# Stepwise mutation of a nanobody against an archaeal MJ1316 domain

The target was the MJ1316 RNA cyclic group end recognition domain-containing protein from unclassified Euryarchaeota.

Target sequence: MRGTMRRTAREVLNGLRWGGEDRLPLATLWYRDRARPEGVRVIRGSEITGLERRYFTTVSGRLPYYKIERIECAGEVVFDR

Starting nanobody, numbered sequentially like the target: QVKLQESGGGLVQPGESLTLSCAVSVRLDSSTAVGWYRQAPGKQREMVASILLDGAIIYLDSVKGRFTVSRDNTKNTVKLQMNSLKPEDTAIYYCNAFLVRGRGARDYWGQGTQVTVSS

This is the structural model for those sequences.
Amino acid sequence: MRGTMRRTAREVLNGLRWGGEDRLPLATLWYRDRARPEGVRVIRGSEITGLERRYFTTVSGRLPYYKIERIECAGEVVFDR
Amino acid sequence: QVKLQESGGGLVQPGESLTLSCAVSVRLDSSTAVGWYRQAPGKQREMVASILLDGAIIYLDSVKGRFTVSRDNTKNTVKLQMNSLKPEDTAIYYCNAFLVRGRGARDYWGQGTQVTVSS
């Protein structure tokens, strides 16, 4: 169905965590990182320890959702900016 | 193509130990995260233990203190030492390799090895 609602990165992550059995550990996030040659770094969903209003928390720190460029889950793209 | 082959599963009694091994067909380095997942009948696959891209190790809460994941980059192997096994650990255990190349990344999975802990 083309033209359906566009979900935010936060909505996608919360859906994976709370929308049934927790699927967040099966997810992969591409996160903006200008220090890298590719402009992104990879965060695995299994690293995520918390989902707050404006930030998500990983084992290494708190990160804003707006820098997430892409999320895949079980090989399927579920968010793409 | 990346190939992963698990071994070491079997039938054991509660309280016993098993070591799972996974042979990985590509070089294990800092661009590779590895780990173990499991799936019991009627349940979704869950992460058991992972060695992340930065080298940090994480475990499913219910296996902490009992399971230990390790990798040997010279032998291209990943291992899961499972101690104090319980019936609830019964599942098919899958080796996972996650490779990052440029802006791409991809999960690869083994065929799985059955672990059964008798009740």

All structures and outcomes described here are computed predictions, and none rests on measurement.

## 1. A33Y+L99R

Binder Ala33, in CDR1, only grazed target Arg44, while Leu99, in CDR3, had no steady contact. The variant was predicted to bind much more tightly and became the current lead.

Tyr33 packed against target Arg44 and Glu47 and hydrogen-bonded to the latter, whereas Arg99 made no lasting contact. Binder Tyr37, Lys43 and Gln44 gained packing against target Pro25, Glu21 and Arg23, respectively, although binder Ile58 lost its packing on target Ser46. Tyrosine, which offers both a broad ring and a hydroxyl, was the likelier contributor, but the mutations were not separated.

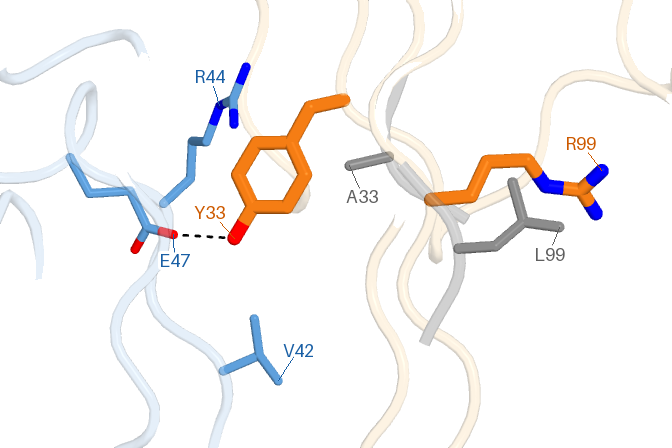
A33Y+L99R near target Val42, Arg44 and Glu47, with old side chains in gray, new ones in orange and target residues in blue. These views use one predicted model apiece and draw its polar contacts as dashes; the text follows the consensus of the predictions, so the two can differ.

## 2. Y33P+N96G

Binder Tyr33 lay against target Arg44 and Glu47, and Asn96, in CDR3, now only brushed that arginine. Replacing both was expected to reduce affinity sharply, and no reliable binding pose emerged. Proline cannot reproduce the tyrosine's hydrogen bond, and either mutation could have disturbed the backbone of its loop.

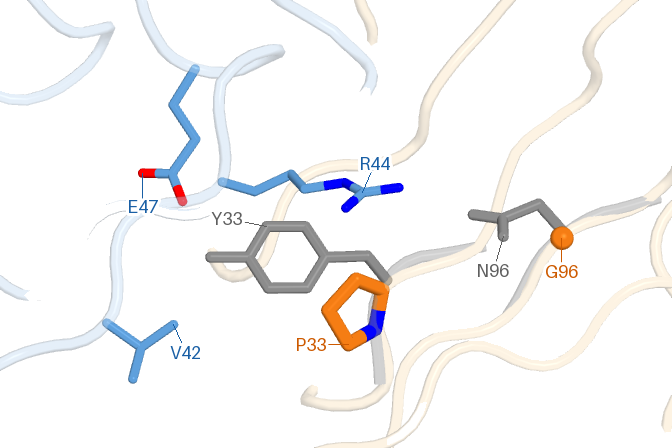
Y33P+N96G laid onto the lead's pose, beside target Val42, Arg44 and Glu47.

## 3. D107W

Asp107, in the binder's CDR3, formed a salt bridge with target Arg44. With tryptophan there, the modelled interaction became far weaker, and the nanobody could not be placed with confidence. A bulky, neutral ring was presumably a poor substitute for a carboxylate facing a positive charge.

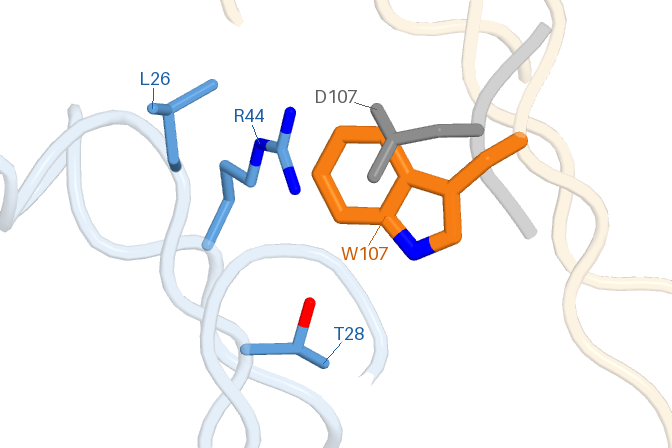
D107W superimposed on the lead's pose, with target Leu26, Thr28 and Arg44.

## 4. G102F

Binder Gly102, also in CDR3, lightly touched target Glu38 and Val42. Phenylalanine was predicted to destabilize the complex severely, leaving no dependable pose. The loop may have lacked room for a side chain, or needed a backbone conformation that glycine adopts most easily.

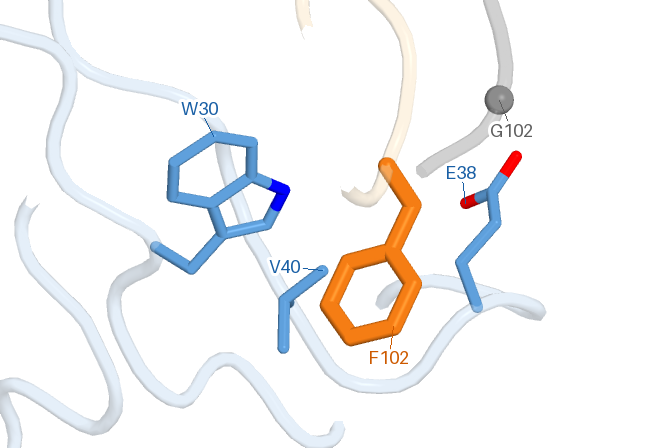
G102F placed on the lead's pose, near target Trp30, Glu38 and Val40.

## 5. G102P

The same binder glycine, at the edge of target Glu38 and Val42, was changed to proline. This variant was far inferior by the score, and its placement was uncertain. Since proline is much smaller than phenylalanine but tightly restricts the backbone, loop geometry seemed a likelier common explanation than bulk alone.

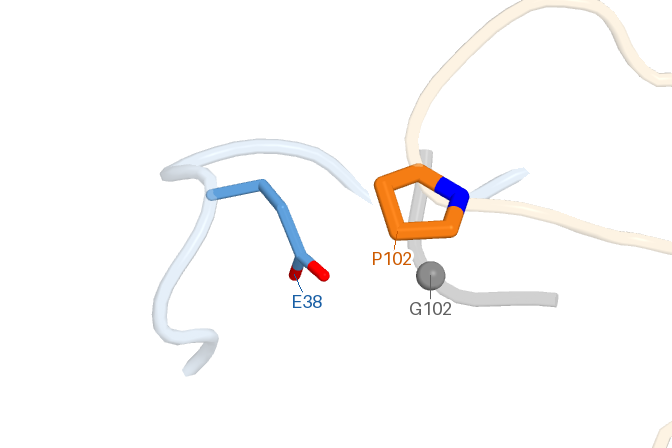
G102P beside target Glu38.

## 6. F98Y+G102S

Phe98, in the binder's CDR3, packed on target Thr28, Val42 and Arg44, while Gly102 skimmed Glu38 and Val42. The double mutant was predicted to bind much more weakly and yielded no convincing pose. Even serine may have upset the loop at position 102, though the hydroxyl added at position 98 could also have contributed.

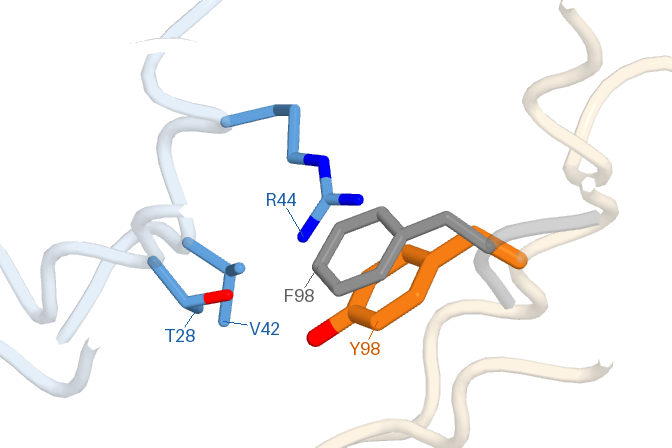
F98Y overlaid on the lead's pose, with target Thr28, Val42 and Arg44.

## 7. R103L+D107L

Binder Arg103, in CDR3, made a backbone hydrogen bond to target Trp30, hydrogen-bonded to the Glu38 backbone and packed on Glu38 and Val40. Binder Asp107 paired with target Arg44. Two leucines were expected to reduce affinity greatly, and no trustworthy arrangement was found. Neither could hydrogen-bond through its side chain, and losing the salt bridge might alone have sufficed.

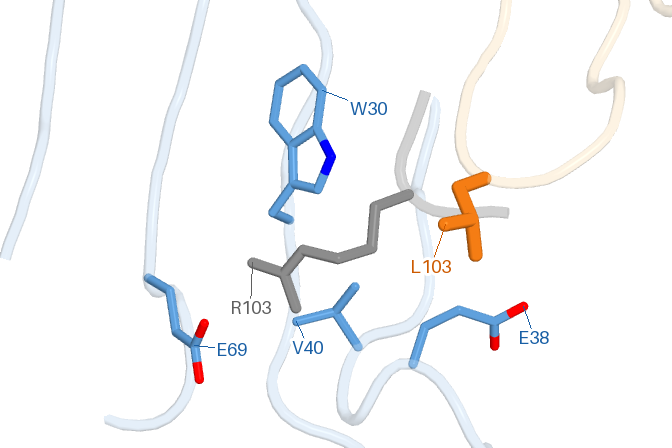
R103L laid onto the lead's pose, among target Trp30, Glu38, Val40 and Glu69.

## 8. Y33S

This mutation altered only binder Tyr33, which packed on target Arg44 and Glu47 and hydrogen-bonded to the glutamate. The modelled interaction got weaker, so tyrosine was retained.

Ser33 scarcely reached target Arg44. Binder Tyr37 and Trp109 lost their packing on target Pro25 and Leu26, respectively, while binder Ile58 regained target Ser46. The comparison isolated a benefit of tyrosine and suggested that a hydroxyl here needs the ring's reach.

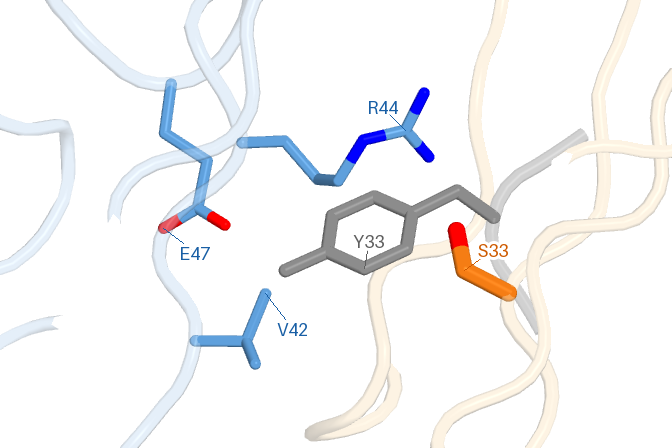
Y33S with target Val42, Arg44 and Glu47.

## 9. G104E

Binder Gly104, in CDR3, had no persistent contact with the target. Glutamate at this position was predicted to stabilize the complex, and the variant became the current lead. Glu104 made no steady contact either, so direct interactions did not explain the gain. An effect on loop shape or overall charge was possible.

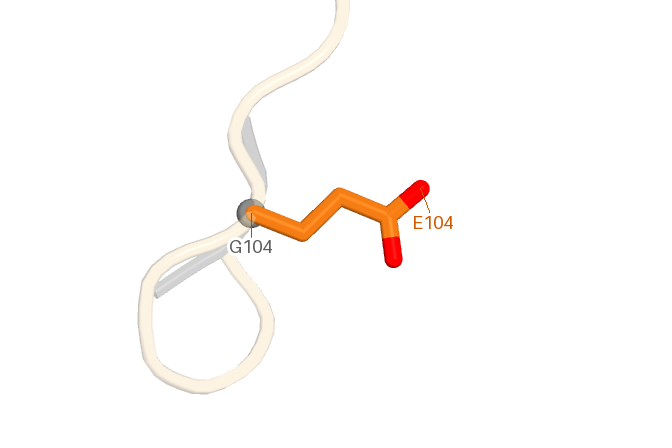
G104E, with no target residue close enough to be drawn.

## 10. Y33S+R99F

Binder Tyr33, the partner of target Arg44 and Glu47, was mutated together with Arg99, which had no regular partner. The result was inferior to the current lead by the score.

Ser33 again only grazed target Arg44, and Phe99 found no stable contact. Binder Met47 and Leu52 lost packing on target Pro25 and Val59, respectively, although binder Ile58 gained target Ser46. Removal of the tyrosine probably accounted for the decline, leaving the role of position 99 unresolved.

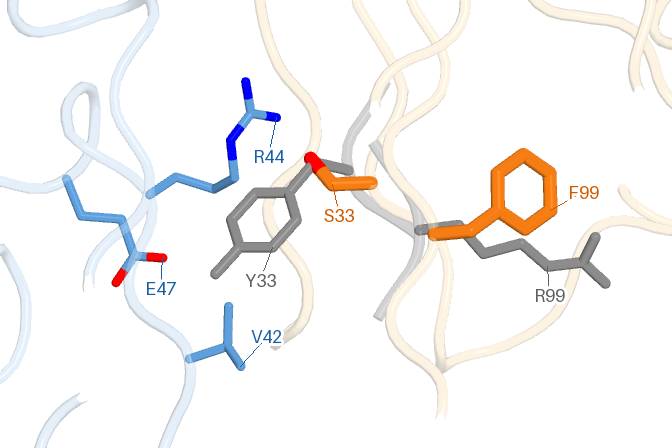
Y33S+R99F near target Val42, Arg44 and Glu47.

## 11. I58V+R106N

Binder Ile58, in CDR2, made only glancing contact with target Ser46 and Val59, and Arg106, in CDR3, had no steady contact. The pair of mutations was expected to enhance affinity and was carried forward.

Val58 just touched target Ser46 and Asn106 remained unengaged, but binder Leu52 now packed on that serine. The shorter valine may have let CDR2 settle closer, or removing a positive charge may have helped against an arginine-rich target. Neither effect was isolated.

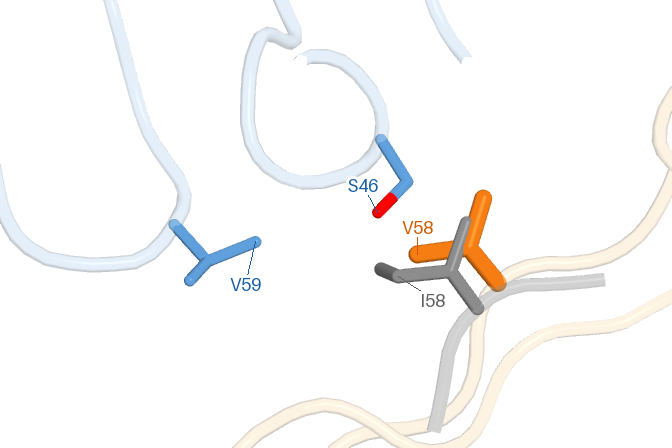
I58V with target Ser46 and Val59.

## 12. S50K+N96F

Binder Ser50, in CDR2, lay at the limit of contact with target Ser46, as did binder Asn96 with target Arg44. These larger replacements were predicted to destabilize the complex substantially, and no credible pose was obtained. Either could have crowded the interface, and lysine also brought a positive charge toward the region around target Arg44.

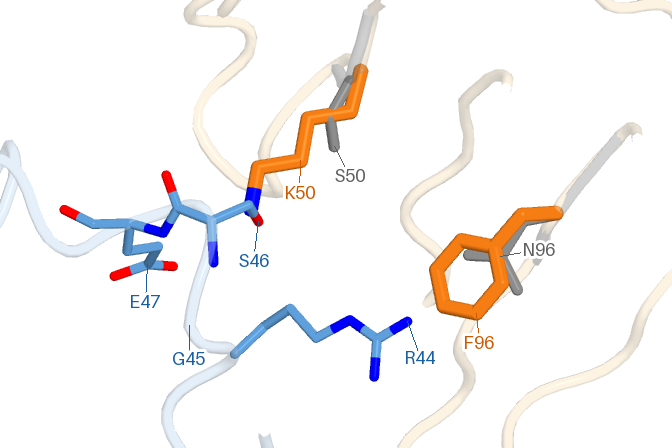
S50K+N96F superimposed on the lead's pose, with target Arg44, Gly45, Ser46 and Glu47.

## 13. D107Y

Tyrosine replaced binder Asp107, the salt-bridge partner of target Arg44. The variant was predicted to bind far more weakly, with no well-defined pose. Together with the tryptophan and leucine variants, this pointed to a need for negative charge or compact polar shape, which a phenolic ring could not meet.

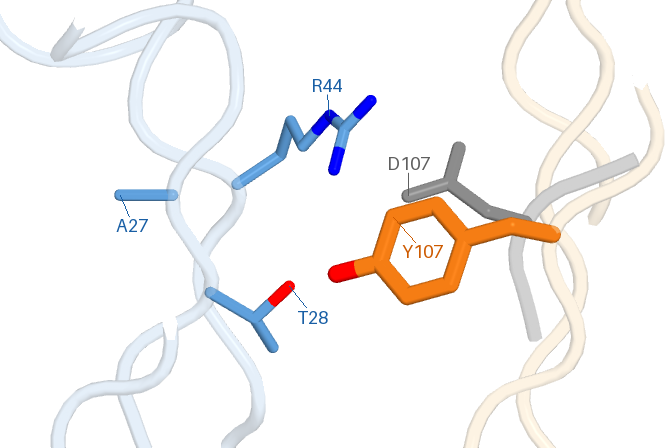
D107Y placed on the lead's pose, near target Ala27, Thr28 and Arg44.

## 14. S50G+R103D

Binder Ser50 brushed target Ser46, while binder Arg103 hydrogen-bonded to target Trp30 and Glu38 and packed on Glu38 and Val40. The modelled interaction became much weaker, and the binding geometry was unresolved. Aspartate would probably be repelled by target Glu38 and nearby Glu69, although a cost from the glycine could not be excluded.

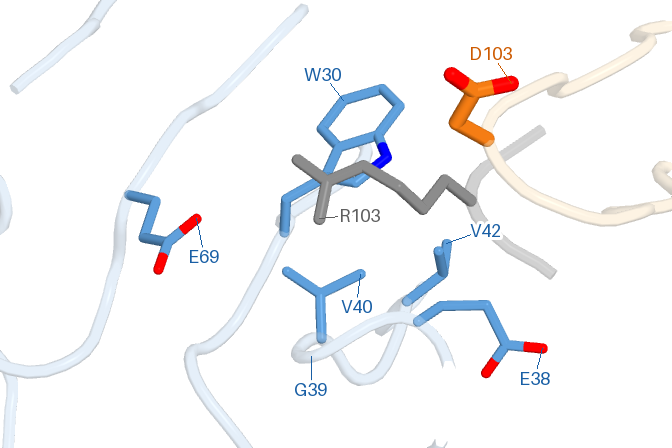
R103D overlaid on the lead's pose, with target Trp30, Glu38, Val40 and Glu69.

## 15. Y33F+L52Y

Binder Tyr33 packed on target Arg44 and Glu47, hydrogen-bonding to the latter, and Leu52, in CDR2, rested against target Ser46, Glu47 and Val59. By the score this variant was greatly inferior, and it had no reliable pose. Phenylalanine lacked the hydrogen-bonding hydroxyl, while tyrosine may have been too large for the leucine's site. Either could have been responsible.

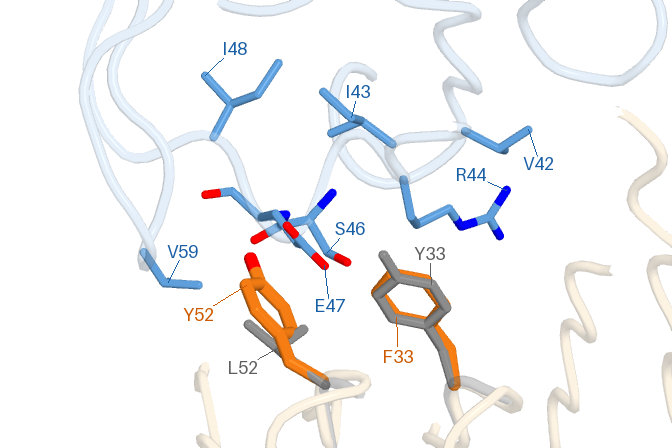
Y33F+L52Y laid onto the lead's pose, with target residues including Arg44, Ser46, Glu47 and Val59.

## 16. R103H+A105V

Binder Arg103 engaged target Trp30, Glu38 and Val40, whereas Ala105, in CDR3, only skimmed target Thr28, Trp30 and Val42. Predicted affinity was essentially unchanged, and the current lead was kept.

His103 preserved the backbone hydrogen bond to target Trp30 and the packing on Glu38, but not the arginine's other contacts. Val105 packed on target Trp30 and Val42. Binder Tyr37 lost a hydrogen bond to target Arg44, and binder Phe98 lost its packing on target Val42. Gains and losses may have cancelled, and arginine was evidently not indispensable in this combination.

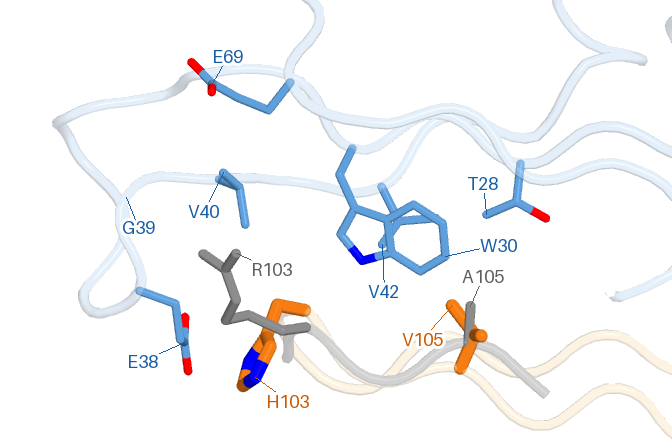
R103H+A105V among target residues including Trp30, Glu38, Val40 and Val42.

## 17. T32Y+S50N

Binder Thr32, in CDR1, had no consistent contact, and Ser50 only just reached target Ser46. The variant was predicted to bind more tightly and became the current lead.

Asn50 packed on target Ser46 and hydrogen-bonded to it, while Tyr32 made no steady contact. Binder Tyr33 gained a hydrogen bond to the backbone of target Arg44, and binder Gln44 packed on target Glu21, though binder Tyr37 lost its bond to Arg44. A modestly longer, neutral amide plausibly bridged the gap to the serine, but an indirect contribution from Tyr32 remained possible.

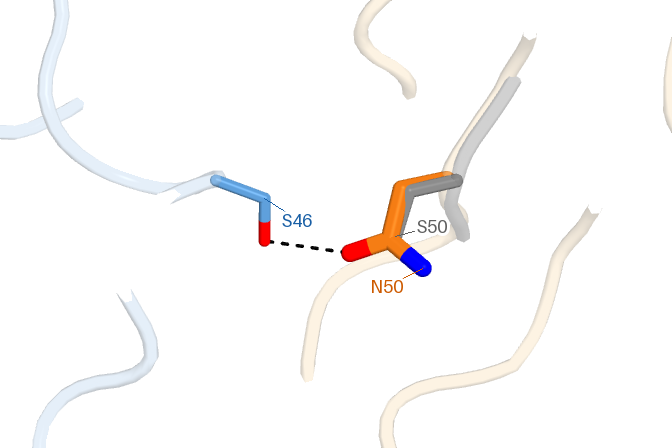
S50N beside target Ser46.

## 18. D54F+F98Y

Binder Asp54, in CDR2, made marginal contact with target Val59, and binder Phe98 packed on target Thr28, Val42 and Arg44. These mutations were expected to reduce affinity and were not adopted.

Phe54 had no lasting contact. Tyr98 hydrogen-bonded to target Thr28 and still packed on Thr28 and Arg44, but no longer on Val42. The new bond may not have repaid the lost hydrophobic contact, and exposing a nonpolar ring at position 54 could have added a cost.

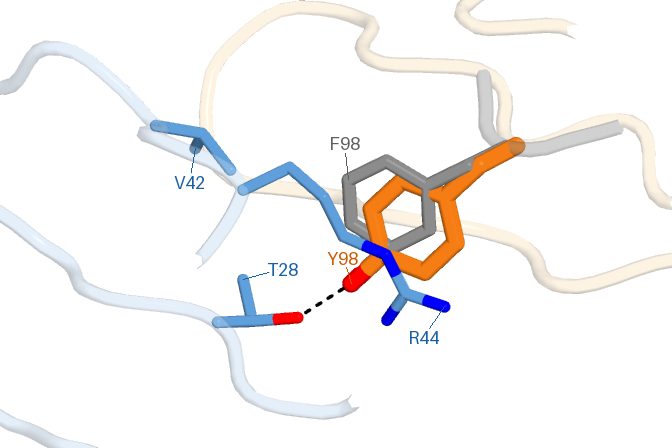
F98Y with target Thr28, Val42 and Arg44.

## The final design and the target's preferences

The best design overall came from variant 17 and carried T32Y+A33Y+S50N+I58V+L99R+G104E+R106N. It was predicted to bind far more tightly than the starting nanobody, with a confidently modelled interface.

Final sequence: QVKLQESGGGLVQPGESLTLSCAVSVRLDSSYYVGWYRQAPGKQREMVANILLDGAIVYLDSVKGRFTVSRDNTKNTVKLQMNSLKPEDTAIYYCNAFRVRGREANDYWGQGTQVTVSS

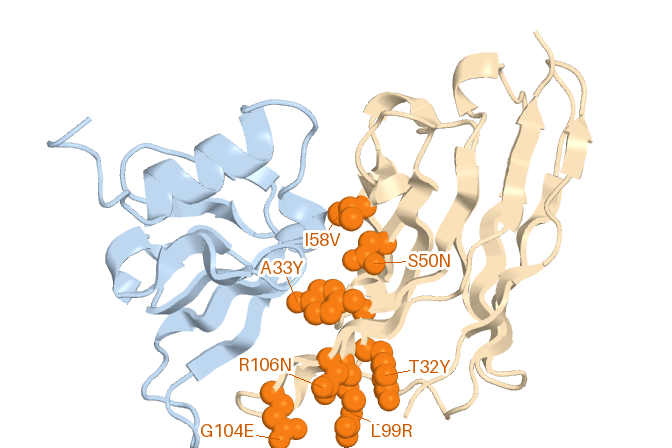
The whole final complex, with the target in pale blue, the binder in pale orange and side chains that differ from the start as orange spheres.

The predictions favored surrounding target Arg44 with complementary binder side chains: aspartate at 107 for a salt bridge, asparagine at 96 for a hydrogen bond, and aromatic rings at 33 and 98. Tyrosine suited position 33, where it also bonded to target Glu47. Phenylalanine at 98 and valine at 100 covered target Val42.

Around target Ser46, the preferred binder had a neutral amide at 50 and leucine at 52. Binder Arg103 engaged target Trp30, Glu38 and Val40 and, in the final model, formed a salt bridge with Glu69, although histidine was tolerated alongside Val105. Framework residues Tyr37, Met47 and Trp109 covered target Pro25 and Leu26 between them, while binder Lys43 and Gln44 met target Glu21, with Gln44 also reaching Arg23.

The predictions most clearly disfavored replacing binder Gly102, exchanging Asp107 for an aromatic residue, or shrinking Tyr33. Evidence against bulky residues at 50, 52 and 96, tyrosine at 98, and leucine or aspartate at 103 came only from paired mutations and was less certain. The retained mutations at 32, 58, 99, 104 and 106 made little or no direct contact, and among them only G104E showed a predicted benefit on its own.